The binder covers a patch where hydrophobic side chains from the target's helices and one strand lie between a glycine-rich loop and a short charged loop. The target is a GNAT family acetyltransferase from Halobacillus, and the binder is a 74-residue minibinder that meets it with three helices.

Target sequence: MIREAVIDDANNLAELMKTLGYPATENEMRRRLEVILPHNDFKTFVYDSTEGVIGMIGMSFSYAYHTDSPHVRVIAFVVDRKHQGEGVGRLLMKEAEQWSEVKGDKTIQLNSGNRKEREVTHKIYEGFGFVGKATGFYKKL

Starting binder sequence: SEEEEKEKEIALDNILKMIDFLESRDIPEKIKETFYDLLLGILQAMEAGSYDLFFEQYGRVSKFYIKNIYLPNQ

Modelled complex:
């Protein structure tokens, strides 16, 4: 069942983020969620199953100086390994599309990886209906 | 390892061919959805930097592709 995330999901969400290579303690994740969840410019959906929370999609809403249309950026999209191929990712994306229909187009930023990895990543996200955007540049402040 | 990275690039080339084949045919929507759901696991394995997770998932993708996409539509 897909529902909005709550603070008490912090442990499950920390475990999901570990599968992406971003380890976090439950307390670290709780602190992040305390900022993210009440913020009107963010939306987080989870797939809540009898085995617990097995997937999530996190999004931000934004405008850009180069276009009139606001857009939704997917900033986290993860499904527990043993439940991949069971339609969880598609259901989370459908919920995100319903939310983003109110808030504009959806995008995802393709970051690192060698040329082949980026090409495959682009194609897979296009299969989920994403629009690929250029690589970003970062400055440490 | 260098060997694992080379094998991964070959697998990625094959995934691109699978996608090209799938998109060039009239594949049932439910089959396409399942295929892309499995490919999400490829993205997660690459993000994690794990060859073991990558090749395990690649096996699942390949098996599903051959049985449900390639053989029925060649």

Every structure and binding outcome here is predicted by computation, and none is measured. Each candidate makes one replacement in the baseline, meaning the best binder so far. Replaced residues always belong to the binder, and target residues are identified as such.

## Candidate 1: leucine at 36

Leucine in place of Tyr36 gives a predicted loss. The tyrosine, on the binder's second helix, rests against the target's Ile124, Gly127 and Phe128. With leucine, the binder cannot be placed reliably, so there are no new contacts to inspect. A broad, flat ring may cover the surface over a helical glycine better than a shorter, branched side chain can. Tyr36 stays.

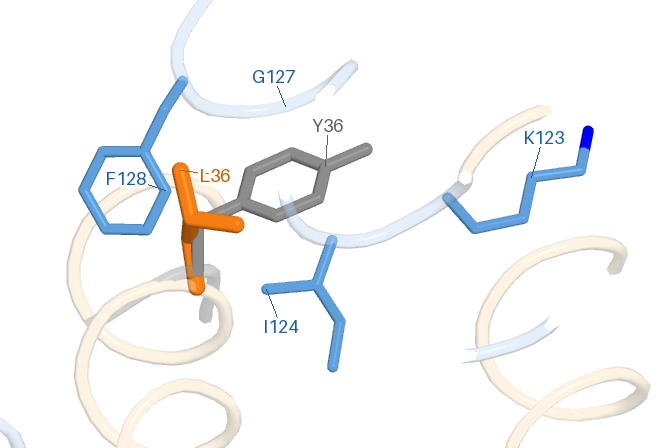
Leucine (orange) in place of Tyr36 (gray), with the target's Lys123, Ile124, Gly127 and Phe128 in blue. Each close-up shows one of several predicted models, with close polar atoms joined by dashes; a bond that most other predictions lack is treated as absent in the text.

## Candidate 2: isoleucine at 46

Isoleucine in place of Met46 is predicted to boost binding. Methionine at this second-helix position lies against the target's Glu117, while isoleucine touches both Glu117 and Arg115 in the same charged loop. Charged residues have greasy carbon stems, and a compact, less flexible side chain may settle against them more readily.

Other contacts shift too. The binder's Ala48 meets the target's Leu20, its Glu5 trades a hydrogen bond to target Asn114 for a salt bridge to target Lys116, and its Leu12 and Asp13 stop leaning on that lysine. The benefit may therefore be partly indirect. This design becomes the baseline.

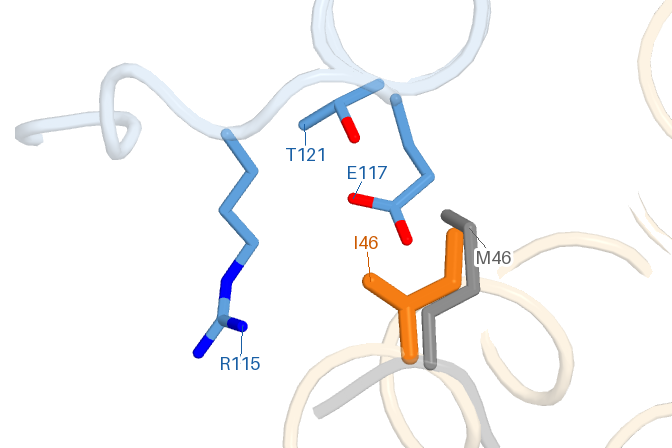
Isoleucine in place of Met46, beside the target's Arg115, Glu117 and Thr121.

## Candidate 3: tyrosine at 39

With tyrosine in place of Leu39, predicted affinity falls sharply. Leucine on the second helix makes a hydrophobic contact with the target's Ile124, and the tyrosine variant yields no trustworthy bound arrangement. The likely difficulty is fitting a rigid ring and its hydroxyl into space suited to an aliphatic side chain. The baseline keeps leucine.

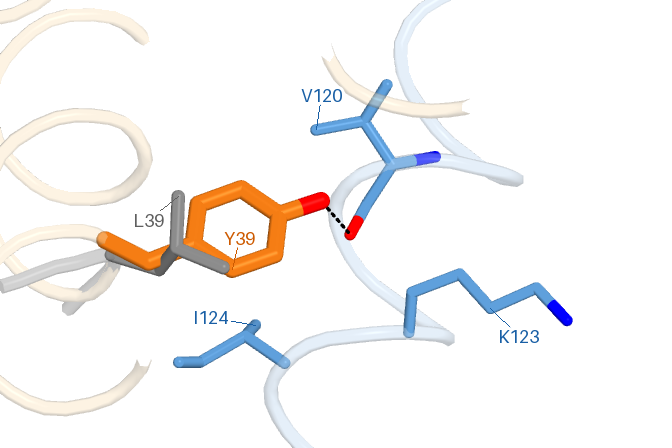
Tyrosine in place of Leu39, near the target's Val120, Lys123 and Ile124.

## Candidate 4: alanine at 39

Alanine in place of Leu39 ranks lower than the baseline. Alanine still touches the target's Ile124, but a methyl group offers much less surface to bury, which plausibly accounts for the loss. Elsewhere, the binder's Asp13 gains a salt bridge to target Lys116 as its Glu5 loses one, and hydrogen bonds to the target's Leu20 and Gln84 disappear. Leucine again stays.

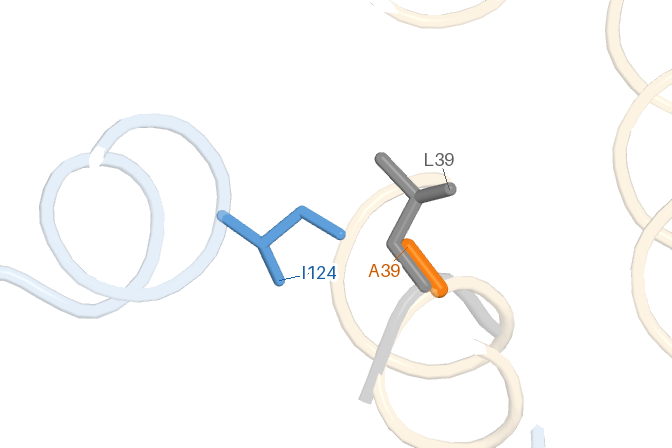
Alanine in place of Leu39, next to the target's Ile124.

## Candidate 5: alanine at 43

Putting alanine in place of Leu43 brings a large predicted loss. From the second helix, this leucine nestles among the target's Thr121, Ile124 and Tyr125. The alanine variant has no dependable modelled position on the target. Shortening the side chain probably leaves a gap in the hydrophobic centre of the interface, and the replacement is dropped.

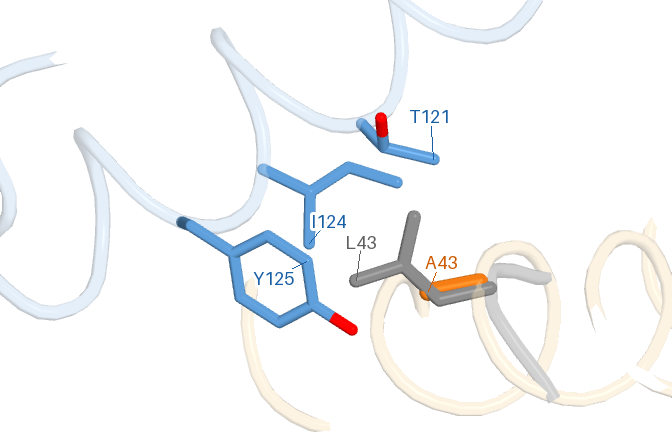
Alanine in place of Leu43, with the target's Thr121, Ile124 and Tyr125.

## Candidate 6: aspartate at 47

Predicted affinity decreases steeply with aspartate in place of Glu47. In the baseline, this second-helix glutamate lies against the target's Leu20 and Tyr22, hydrogen bonds to that tyrosine and forms a salt bridge with target Arg115. Aspartate only grazes Leu20, and the neighbouring binder residue, Ala48, loses its backbone hydrogen bond to that leucine. The charge is the same, so reach is the likely issue: one methylene fewer leaves the carboxylate short of its partners. Glu47 is retained.

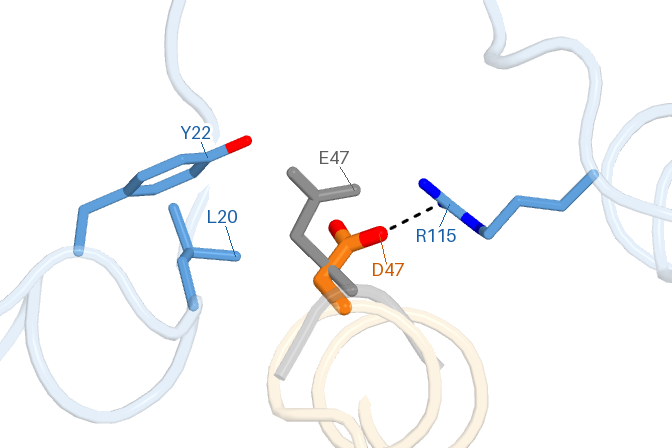
Aspartate in place of Glu47, with the target's Leu20, Tyr22 and Arg115.

## Candidate 7: serine at 41

Serine in place of Gly41 ranks far lower. The glycine, on the second helix, only brushes the target's Gln84, and with serine no convincing complex emerges. So faint a contact does not explain the result by itself. One possibility is that having no side chain lets the helix sit close to the target's loop or to the rest of the binder. Glycine stays.

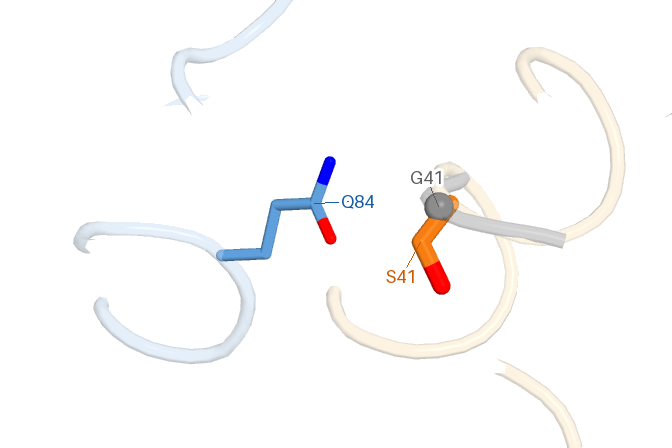
Serine in place of Gly41, near the target's Gln84.

## Candidate 8: tyrosine at 53

With tyrosine in place of Leu53, predicted affinity rises. Leucine on the third helix contacts the target's Arg81, and tyrosine keeps that contact while extending to target Thr19. An aromatic ring with a polar tip seems well suited to bridging these polar residues.

Along the binder's second helix, Leu38 now touches target Gln84, the Gly41 backbone hydrogen bonds to that glutamine, and Ile46 reaches target Thr121. In exchange, the binder's Tyr36 loses contact with target Phe128, and its Gln57 loses a hydrogen bond to target Gln84. The baseline now carries both Ile46 and Tyr53.

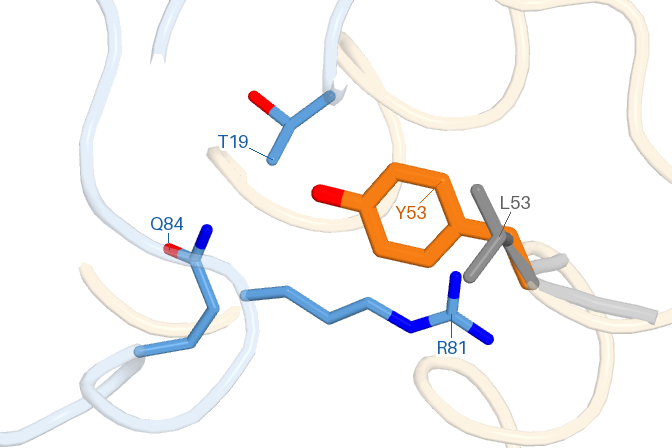
Tyrosine in place of Leu53, with the target's Thr19, Arg81 and Gln84.

## Candidate 9: aspartate at 56

Aspartate in place of Glu56 leaves predicted affinity about where it is. Either acid forms a salt bridge from the third helix to the target's Arg81. The shortening that is so costly at binder position 47 is tolerated here, perhaps because the only partner is a long, flexible arginine that can adjust. With no clear gain, Glu56 remains.

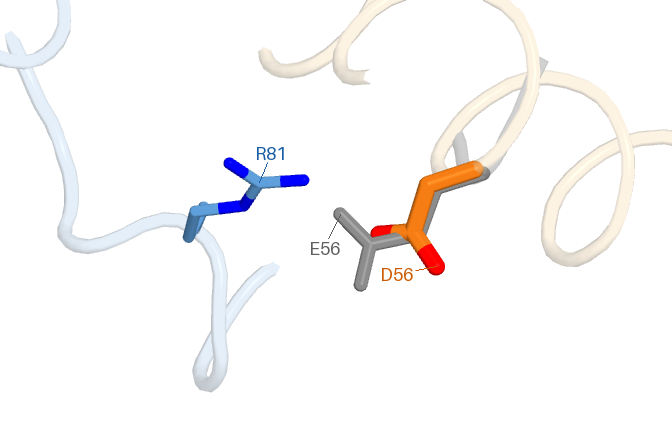
Aspartate in place of Glu56, beside the target's Arg81.

## Candidate 10: methionine at 46

Methionine in place of Ile46 is predicted to diminish binding greatly. This restores the starting residue, now with Tyr53 present. Isoleucine contacts the target's Glu117 and Thr121, whereas methionine keeps only Glu117, and the binder's Glu47 loses its salt bridge to target Arg115. Isoleucine is thus preferred in both backgrounds, possibly in part because it helps position the adjacent glutamate. It stays in the baseline.

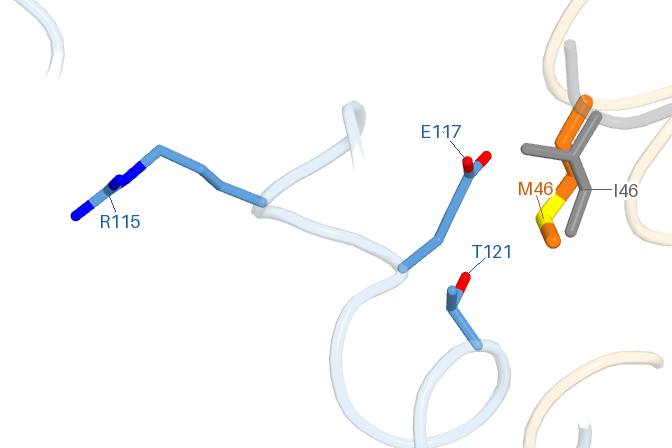
Methionine in place of Ile46, with the target's Arg115, Glu117 and Thr121.

## Candidate 11: arginine at 8

Arginine in place of Lys8 produces a predicted loss. Both side chains reach from the first helix to lie along the target's Glu117 and form a salt bridge with it. Arginine, however, also brings its positive charge near target Lys116, and the binder's Ile46 loses contact with target Thr121. Repulsion within this loop of mixed charges is a reasonable explanation. Lys8 is kept.

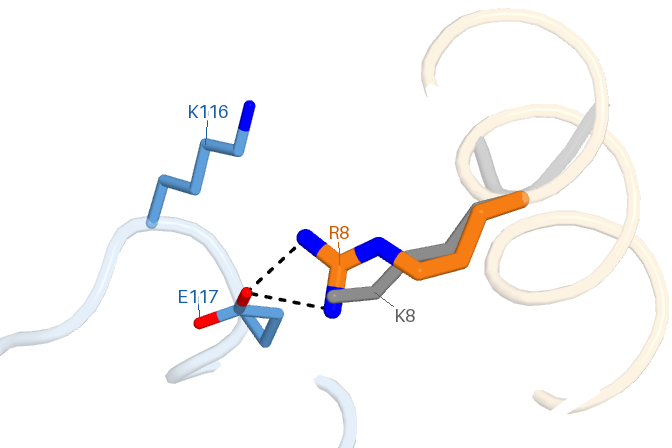
Arginine in place of Lys8, near the target's Lys116 and Glu117.

## Candidate 12: glutamate at 37

Glutamate in place of Asp37 ranks about level with the baseline. The second-helix aspartate hydrogen bonds to the target's backbone at Gly85, Glu86, Gly87, Gly89 and Arg90, where the glycine-rich loop runs into a helix. Exposed backbone amides at such sites commonly welcome a negative charge.

Glutamate bonds to the backbone of the target's Gly87, Val88 and Gly89 and lies against more of that segment, while the binder's Gly41 loses its hydrogen bond to target Gln84. These changes appear to balance, and Asp37 stays.

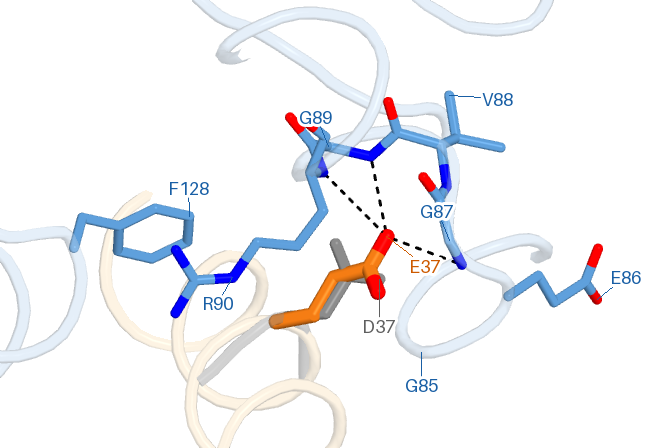
Glutamate in place of Asp37, with the target's Gly85 through Arg90 and Phe128.

## Candidate 13: asparagine at 41

Predicted affinity falls a long way with asparagine in place of Gly41. Glycine's backbone hydrogen bond to the target's Gln84 gives way to simple contact with that residue. The binder's Asp37 also loses its contact with target Gly85 and its hydrogen bond to target Gly87. Farther off, the binder's Glu5 leaves target Lys116 and bonds to target Asn114, near the like charge of target Glu117.

Together with the serine result, this suggests that a side chain here disturbs the close approach to the glycine-rich loop. Gly41 is retained.

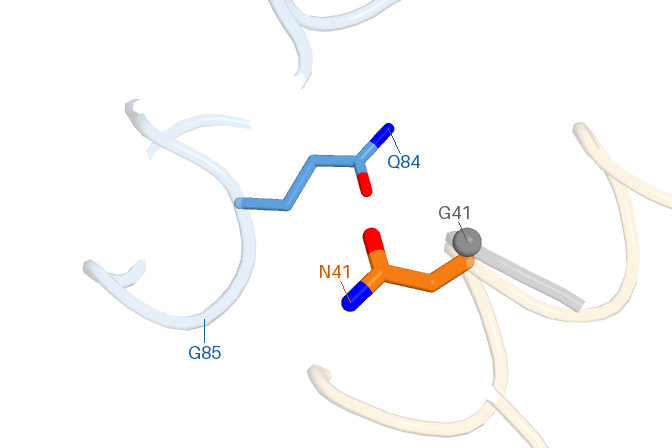
Asparagine in place of Gly41, beside the target's Gln84 and Gly85.

## Candidate 14: methionine at 39

Methionine in place of Leu39 makes little difference to predicted binding. Like leucine, it rests against the target's Ile124. Since alanine and tyrosine both rank lower, the position seems to call for a medium-sized hydrophobic side chain, with some freedom in shape. The baseline is unchanged.

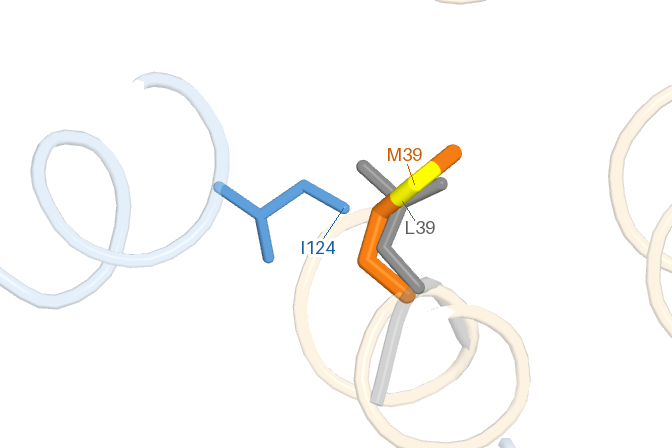
Methionine in place of Leu39, next to the target's Ile124.

## Candidate 15: tryptophan at 43

Tryptophan in place of Leu43 leads to a large predicted loss. It keeps leucine's contacts with the target's Thr121 and Tyr125, adds a hydrogen bond to that tyrosine and reaches target Leu20, but gives up target Ile124. The binder's Glu47 loses its salt bridge to target Arg115, and its Ile19 takes over from Leu16 against target Lys123. The bulky ring probably shifts how the binder sits, at a cost the new contacts cannot repay. Leu43 stays.

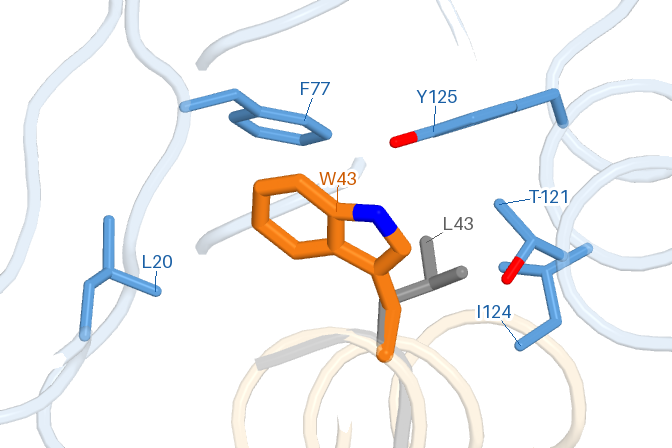
Tryptophan in place of Leu43, among the target's Leu20, Phe77, Thr121, Ile124 and Tyr125.

## Candidate 16: isoleucine at 60

With isoleucine in place of Arg60, predicted affinity holds roughly steady. The third-helix arginine hydrogen bonds to the backbone of the target's Arg81 and Gln84. Isoleucine makes no lasting target contact, and the binder's Gln57 also loses its bond to the target's Arg81 backbone. The lost contacts do not explain the even result, though such bonds may be worth little where water can replace them. Arg60 is kept.

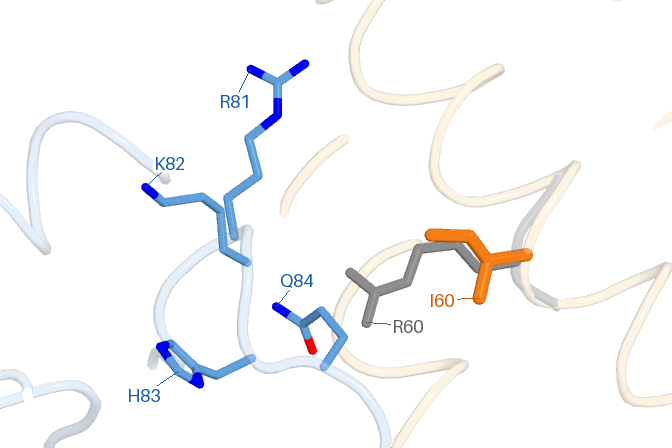
Isoleucine in place of Arg60, with the target's Arg81, Lys82, His83 and Gln84.

## The resulting design

The best design overall is candidate 8, with isoleucine in place of Met46 and tyrosine in place of Leu53. It ranks far higher than the starting binder, and its interface is predicted with moderate confidence.

Final binder sequence: SEEEEKEKEIALDNILKMIDFLESRDIPEKIKETFYDLLLGILQAIEAGSYDYFFEQYGRVSKFYIKNIYLPNQ

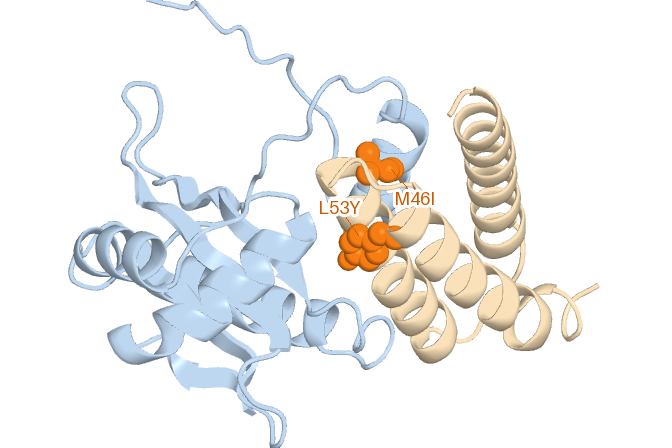
The whole final complex, with the target in pale blue, the binder in pale orange and its changed side chains, Ile46 and Tyr53, as orange spheres.

## What the predictions favor

The binder's second helix carries most of the interface. Against the target helix bearing Ile124, the predictions favor medium-sized hydrophobic side chains, leucine at 43 and leucine or methionine at 39, along with tyrosine over leucine at 36. They prefer isoleucine to methionine at 46, and a glutamate at 47 long enough to reach the target's Tyr22 and Arg115. Beside the glycine-rich loop they favor glycine at 41 and accept either acid at 37.

On the flanking helices, tyrosine at 53 is favored for the space between the target's Thr19 and Arg81, and lysine is preferred to arginine at 8. Position 56 accepts either acid, and position 60 tolerates isoleucine. The replacements to avoid, by these predictions, are alanine or a bulky aromatic at 39 or 43, an added side chain at 41, a return to methionine at 46 and a shorter acid at 47.